Student: The target is a bacterial uroporphyrin-III C-methyltransferase, and the site spans an N-terminal strand, the C-terminal helix and nearby loops.

Target sequence: MSDIRIKRIYEPASDDDGTRVLVDRLWPRGMRKEDAKLSLWMKEIAPSNELRKQFSHMPSRFADFTGHYHQELSANPDAVARMKELMAKGRVTLLYAAHDTEHNHALVLADYLHSH

Starting nanobody: EVQLVESGGGLVQPGGSLRLSCAASGRITIISTMAWYRQAPGKGRELVAGITSGGSTKYADSVKGRFTISRDNAKNTLYLQMNSLRPEDTAVYYCAARVLRPSPGSGYILTFKDYWGQGTLVTVSS

This is the structural model for those sequences.
């Protein structure tokens, strides 16, 4: 497995993070750009606004969200390919704002990148 | 943790059909892959079929065209439709799942952990 991690953007940046990629469509509330220490903001790989609203961060909807997000990723090969180029160069940490560390789109994206 | 429970095994005549189910329960984040393995008496455990969370499938050559793997992600349930059963399909069938989750206490290290069911016996005999 390529060395991919997920991390809430509000946790302190670490030298161990490697390439730090924000995968939210909207800029995280309360985060200053100079504090984020991003390598890249790849908003185009994030779930669509429609899908994000349908999910509404509800764990009971996560399985359905996962299926739809996989469909969106399959239809976005350019963003997936760019992410894979970064992964080929070393560790990538996917940054996200959501509070739930076990039911979020960054985890779904990491699984997709591992499987494809 | 995650628990896998198989059902649907039994005795069937050659040429018959069975449908196996495997229900996953417990602390489930993403089940990255699910698979059926089988073990005949005196033999090692072999992969029968696998399926990813995105629906991509693999089959052992010995079951291609006869067995169909599927999963219902909403119910965290894995299925195996077994058609045109042969005596050599006789085995204990095991459900396996590989679960992707953040490492405990870190929030950013991803780990895979494998889980196995207890198995369900399939006997194909006249």
């Amino acid at each position: 497995m390529s060395d991919i991690r997920i991390k809430r953007i509000y946790e302190p940046a670490s030298d161990d993070d490697g390439t730090r990629v924000l995968v939210d469509r909207l800029w995280p509330r309360g985060m200053r750009k100079e504090d984020a220490k991003l390598s890249l903001w790849m908003k185009e790989i994030a779930p669509s606004n429609e899908l994000r609203k349908q999910f509404s961060h509800m764990p009971s909807r996560f399985a359905d969200f996962t299926g739809h997000y996989h469909q969106e990723l399959s239809a976005n090969p350019d963003a997936v390919a760019r992410m894979k180029e970064l992964m080929a160069k070393g560790r990538v940490t996917l940054l996200y704002a959501a509070h739930d560390t076990e039911h979020n789109h960054a985890l779904v994206l990491a699984d997709y990148l591992h499987s494809h | 943790e995650v628990q896998l429970v198989e059902s649907g095994g039994g005795l069937v005549q050659p040429g018959g059909s069975l449908r196996l189910s495997c229900a996953a329960s417990g602390r489930i984040t993403i089940i990255s892959t699910m698979a059926w393995y089988r073990q005949a008496p005196g033999k090692g455990r072999e992969l029968v079929a696998g399926i990813t969370s995105g629906g991509s499938t693999k089959y052992a050559d010995s079951v291609k065209g006869r067995f169909t793997i599927s999963r219902d992600n909403a119910k965290n349930t894995l299925y195996l439709q077994m058609n045109s059963l042969r005596p050599e399909d006789t085995a204990v069938y095991y459900c396996a799942a590989r679960v992707l989750r953040p490492s405990p206490g870190s929030g950013y290290i991803l780990t895979f952990k494998d889980y196995w069911g207890q198995g369900t016996l399939v006997t194909v005999s006249s």

Tutor: The structures and outcomes here all come from prediction, with nothing measured. Numbering runs sequentially along each chain, without an antibody scheme. Each mutant builds on the running best, initially the starting nanobody.

Student: What does S53Y/G107R do?

Tutor: Computed binding goes down. Originally, S53 in CDR2 hydrogen-bonds to target D111, while G107 in CDR3 grazes target I6 and K7. The mutant cannot be placed reliably, so the cause is unclear.

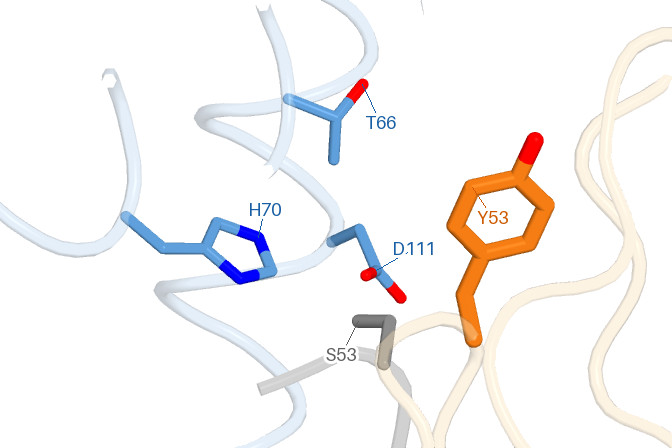
S53Y near target T66, H70 and D111, with the old side chain gray, the new one orange and target residues blue. Throughout, dashed lines are the polar contacts of just the one model drawn; only those that persist from model to model count as bonds in the text.

Student: And T33K/L110W?

Tutor: It scores above the start and becomes the running best. In CDR3, L110 lies against target I4, R5 and I6. With the pose shifted, W110 forms a backbone-to-backbone hydrogen bond with target I6 and contacts I6, T101, E102 and L107. Its broad ring plausibly bridges strand, loop and helix. K33 in CDR1 newly brushes target H114 and S115, so credit may be shared.

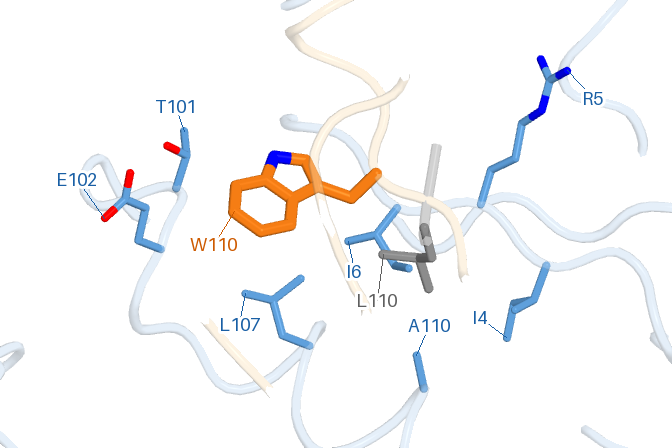
L110W among target I4, R5, I6, T101, E102, L107 and A110.

Student: How about T29F/R98K/W110Y?

Tutor: The predicted effect is negative. Binder position 29 still meets target E102, and 98 moves from target M1 to H114. Y110 keeps the backbone bond and adds one to target T101, but loses E102. The smaller ring may cover less surface, though its effect is not isolated.

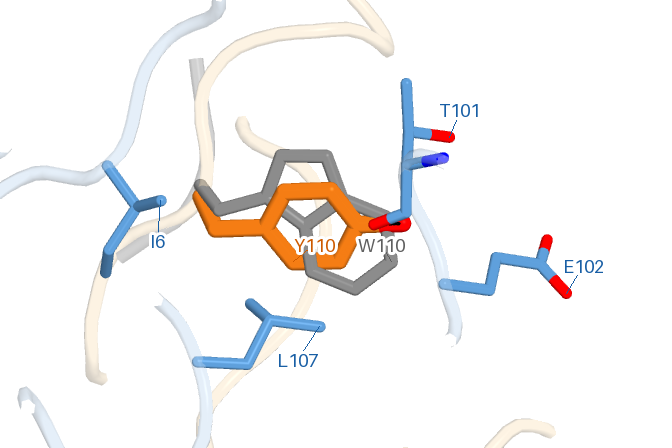
W110Y beside target I6, T101, E102 and L107.

Student: What happens with T29R/S32Y in CDR1?

Tutor: Computed binding goes down sharply. R29 loses contact with target E102, and Y32 trades serine's hydrogen bond to target D111 for packing on L107 and D111. The pose shifts, perhaps to accommodate the ring, breaking binder R27's salt bridge to E102 and binder S53's bond to D111. New salt bridges to D111 do not compensate.

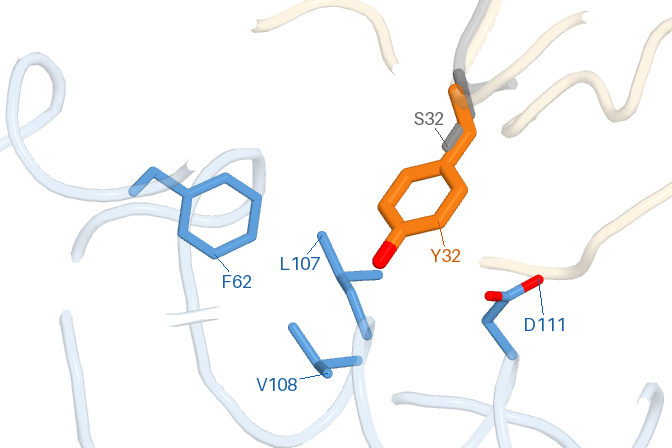
S32Y near target F62, L107, V108 and D111, with the old binder overlaid on the new pose.

Student: And R27L/T29R/S32I?

Tutor: This is expected to hurt. L27 gives up the salt bridge to target E102, which R29 only skims. I32 touches target D111 but cannot hydrogen-bond through its side chain, suggesting that this carboxylate prefers a small hydroxyl partner.

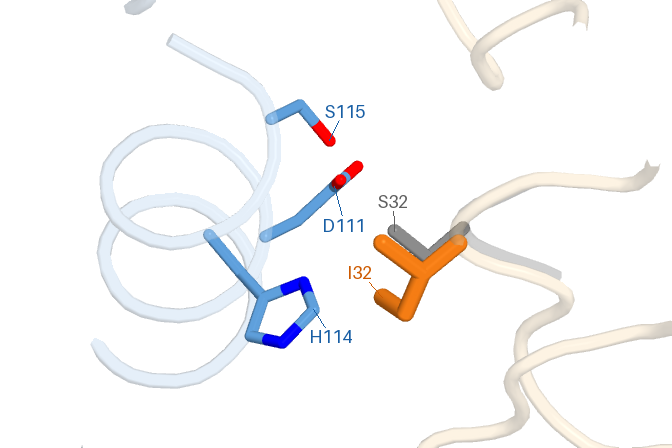
S32I beside target D111, H114 and S115.

Student: What about Y108A/F112Y in CDR3?

Tutor: It scores below the running best. Shrinking Y108 preserves contact with target E11 but loses K7. Y112 adds hydrogen bonds to target H114 and the A110 backbone. Losing the ring at 108 may outweigh those gains.

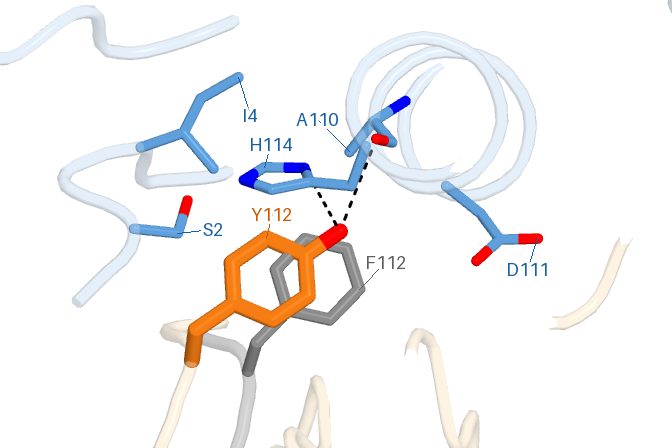
F112Y among target S2, I4, A110, D111 and H114.

Student: How does T29M/W110I fare?

Tutor: Computed binding goes down. M29 still meets target E102, but I110 retains only its packing against target I6, and the pose shifts. A short, branched side chain probably cannot span tryptophan's patch.

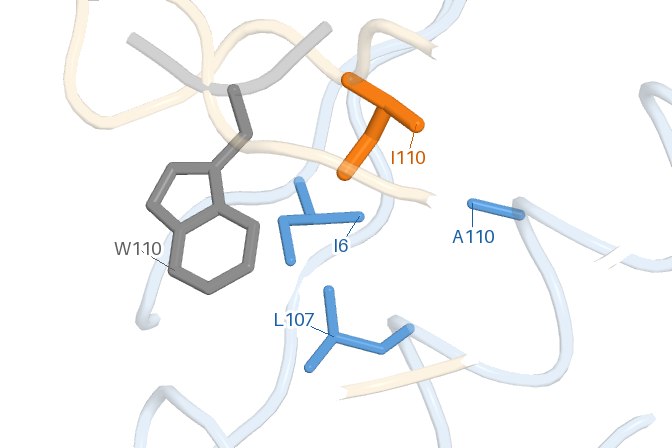
W110I near target I6, L107 and A110, with the old binder overlaid on the new pose.

Student: And T29S/K33T/W110L?

Tutor: Its predicted effect is negative. S29 stays against target E102, while the other substitutions restore starting residues. The pose moves, T33 has no lasting contact, and L110 touches only target I6, without the backbone bond. That supports the value of the K33/W110 pair.

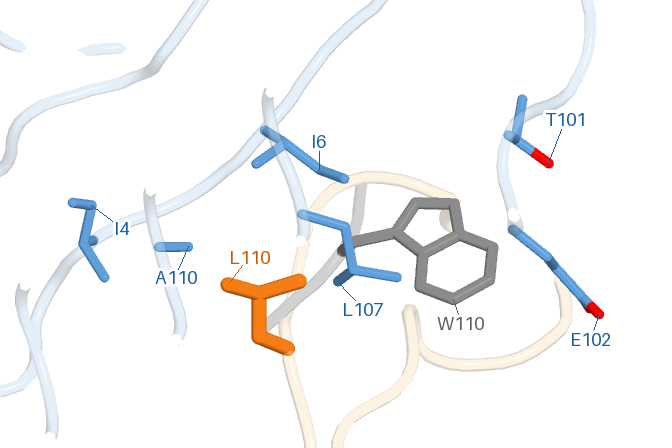
W110L among target I4, I6, T101, E102, L107 and A110.

Student: What does I30N/I109Y do?

Tutor: It is expected to hurt. I30 in CDR1 rests against target L107 and D111, whereas polar N30 holds neither. Y109 keeps target R5 and K7 and adds a hydrogen bond to R5, so lost packing at 30 seems the likelier cause.

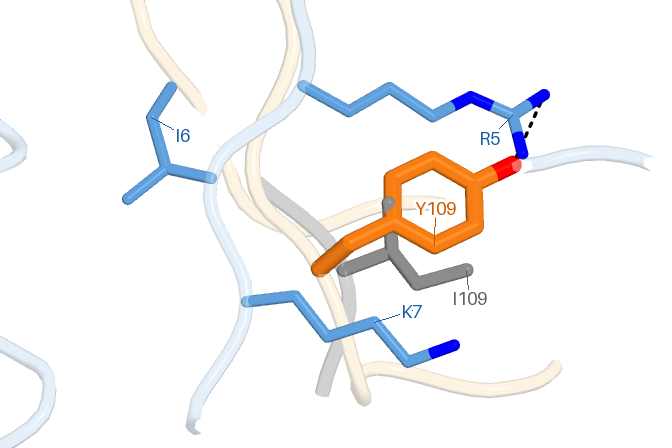
I109Y beside target R5, I6 and K7.

Student: What about W110S/F112Q?

Tutor: It scores far below the running best. W110 spans target strand, loop and helix, and F112 contacts target I4, A110, D111 and H114. With smaller polar replacements, no dependable pose emerges, suggesting that one or both rings anchor the interface.

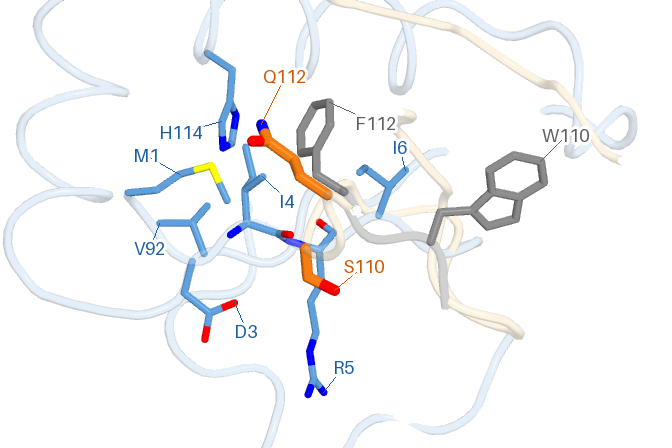
W110S/F112Q overlaid on the earlier pose, near target M1, D3, I4, R5, I6, V92 and H114.

Student: And T29V/G54A/R98K?

Tutor: Computed binding goes up, making this the running best. V29 meets target E102 as threonine does, A54 in CDR2 gains a faint touch on target H70, and K98 exchanges target M1 for H114. These contacts do not clearly explain the gain.

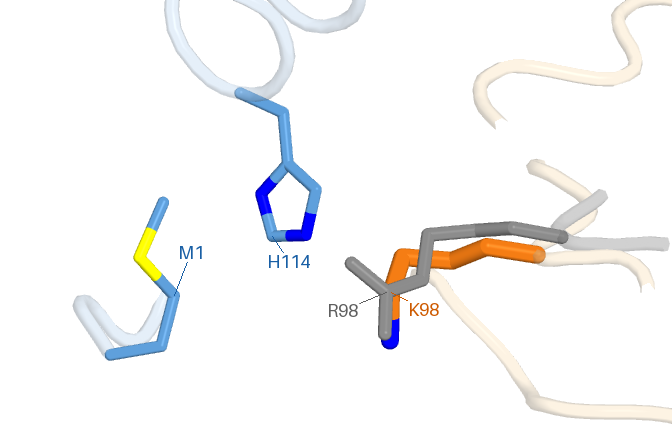
R98K with target M1 and H114.

Student: How about I30G/A54S?

Tutor: The predicted effect is strongly negative. G30 loses target L107 and D111, while S54 merely swaps a glancing contact with target H70 for H116. Binder S32 also loses a hydrogen bond to target S115. Again, hydrophobic bulk at 30 appears important, and glycine may also loosen the loop.

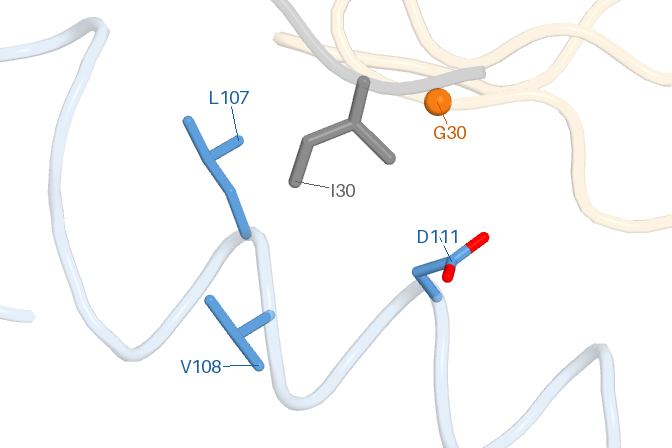
I30G beside target L107, V108 and D111.

Student: What happens with A54G/W110L/D114N?

Tutor: Computed binding goes down. G54 no longer grazes target H70, and binder position 114 has no stable contact either way. L110 keeps its packing and backbone bond with target I6 but loses T101, E102 and L107, suggesting that tryptophan's reach matters beyond that bond.

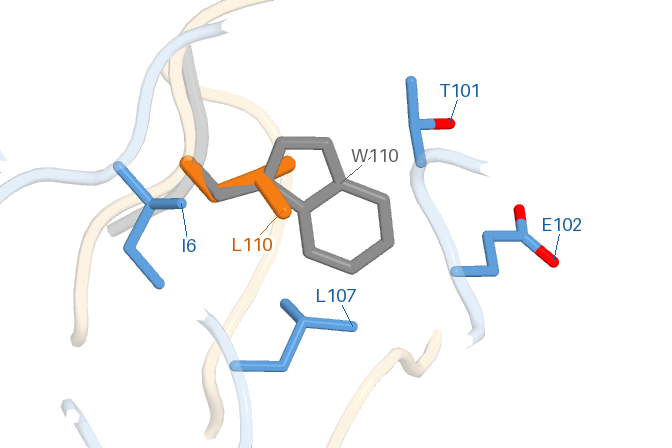
W110L near target I6, T101, E102 and L107.

Student: And I30L/Y108N/I109A?

Tutor: It scores below the running best. L30 keeps isoleucine's partners, N108 trades target K7 for a hydrogen bond to E11, and A109 touches target K7 as well as R5. Elsewhere, binder L100 loses target L107 and binder W110 stops packing against target I6, so the cost may be indirect.

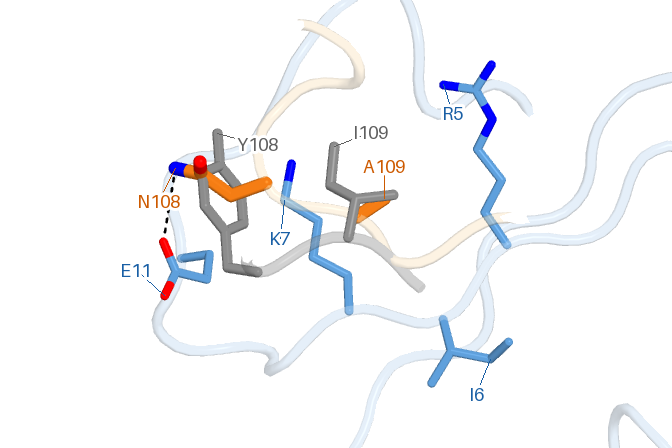
Y108N/I109A beside target R5, I6, K7 and E11.

Student: What does Y108N/F112Y do?

Tutor: It is expected to help and becomes the running best. N108 again trades target K7 for a hydrogen bond to E11. Y112 gives up target I4 but hydrogen-bonds to H114 and the A110 backbone. Binder T52 and W110 gain bonds to the backbones of target S115 and T101, respectively, although other contacts lapse, including binder I30's with target L107. The contrast with Y108A/F112Y suggests that asparagine's amide matters, but the backgrounds differ.

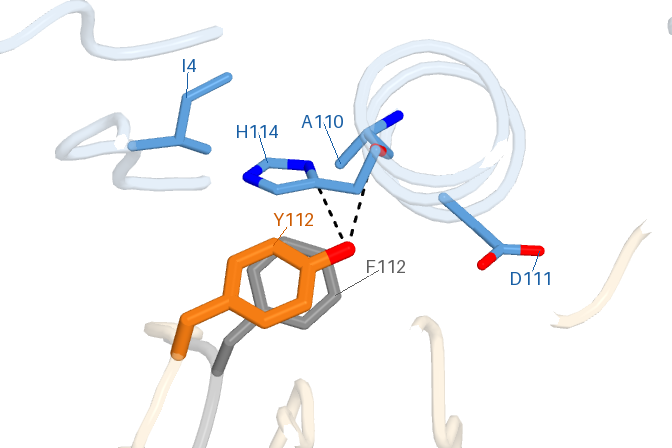
F112Y among target I4, A110, D111 and H114.

Student: Which design is best overall?

Tutor: The one carrying T29V/T33K/G54A/R98K/Y108N/L110W/F112Y. It scores far above the start, with a confidently predicted interface.

Its sequence: EVQLVESGGGLVQPGGSLRLSCAASGRIVIISKMAWYRQAPGKGRELVAGITSAGSTKYADSVKGRFTISRDNAKNTLYLQMNSLRPEDTAVYYCAAKVLRPSPGSGNIWTYKDYWGQGTLVTVSS

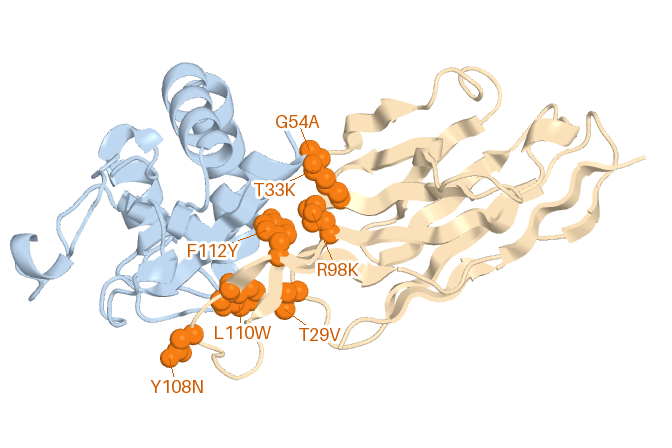
The final complex, with the target pale blue, the binder pale orange and side chains that differ from the start as orange spheres.

Student: So what does this target want from a binder?

Tutor: The predictions favor tryptophan at binder position 110, pairing backbones with target I6 while reaching T101, E102 and L107. They favor hydrophobic packing from binder I30, L100 and I109, and small hydroxyls at 32 and 53 facing target D111. Binder N108 supplies an amide for target E11, and binder Y112 a hydrogen-bonding ring for target A110 and H114.

They disfavor shrinking binder 110, putting glycine or asparagine at 30, and adding bulk at 32 or perhaps 53. Because the substitutions come in groups, each single-position preference remains an inference.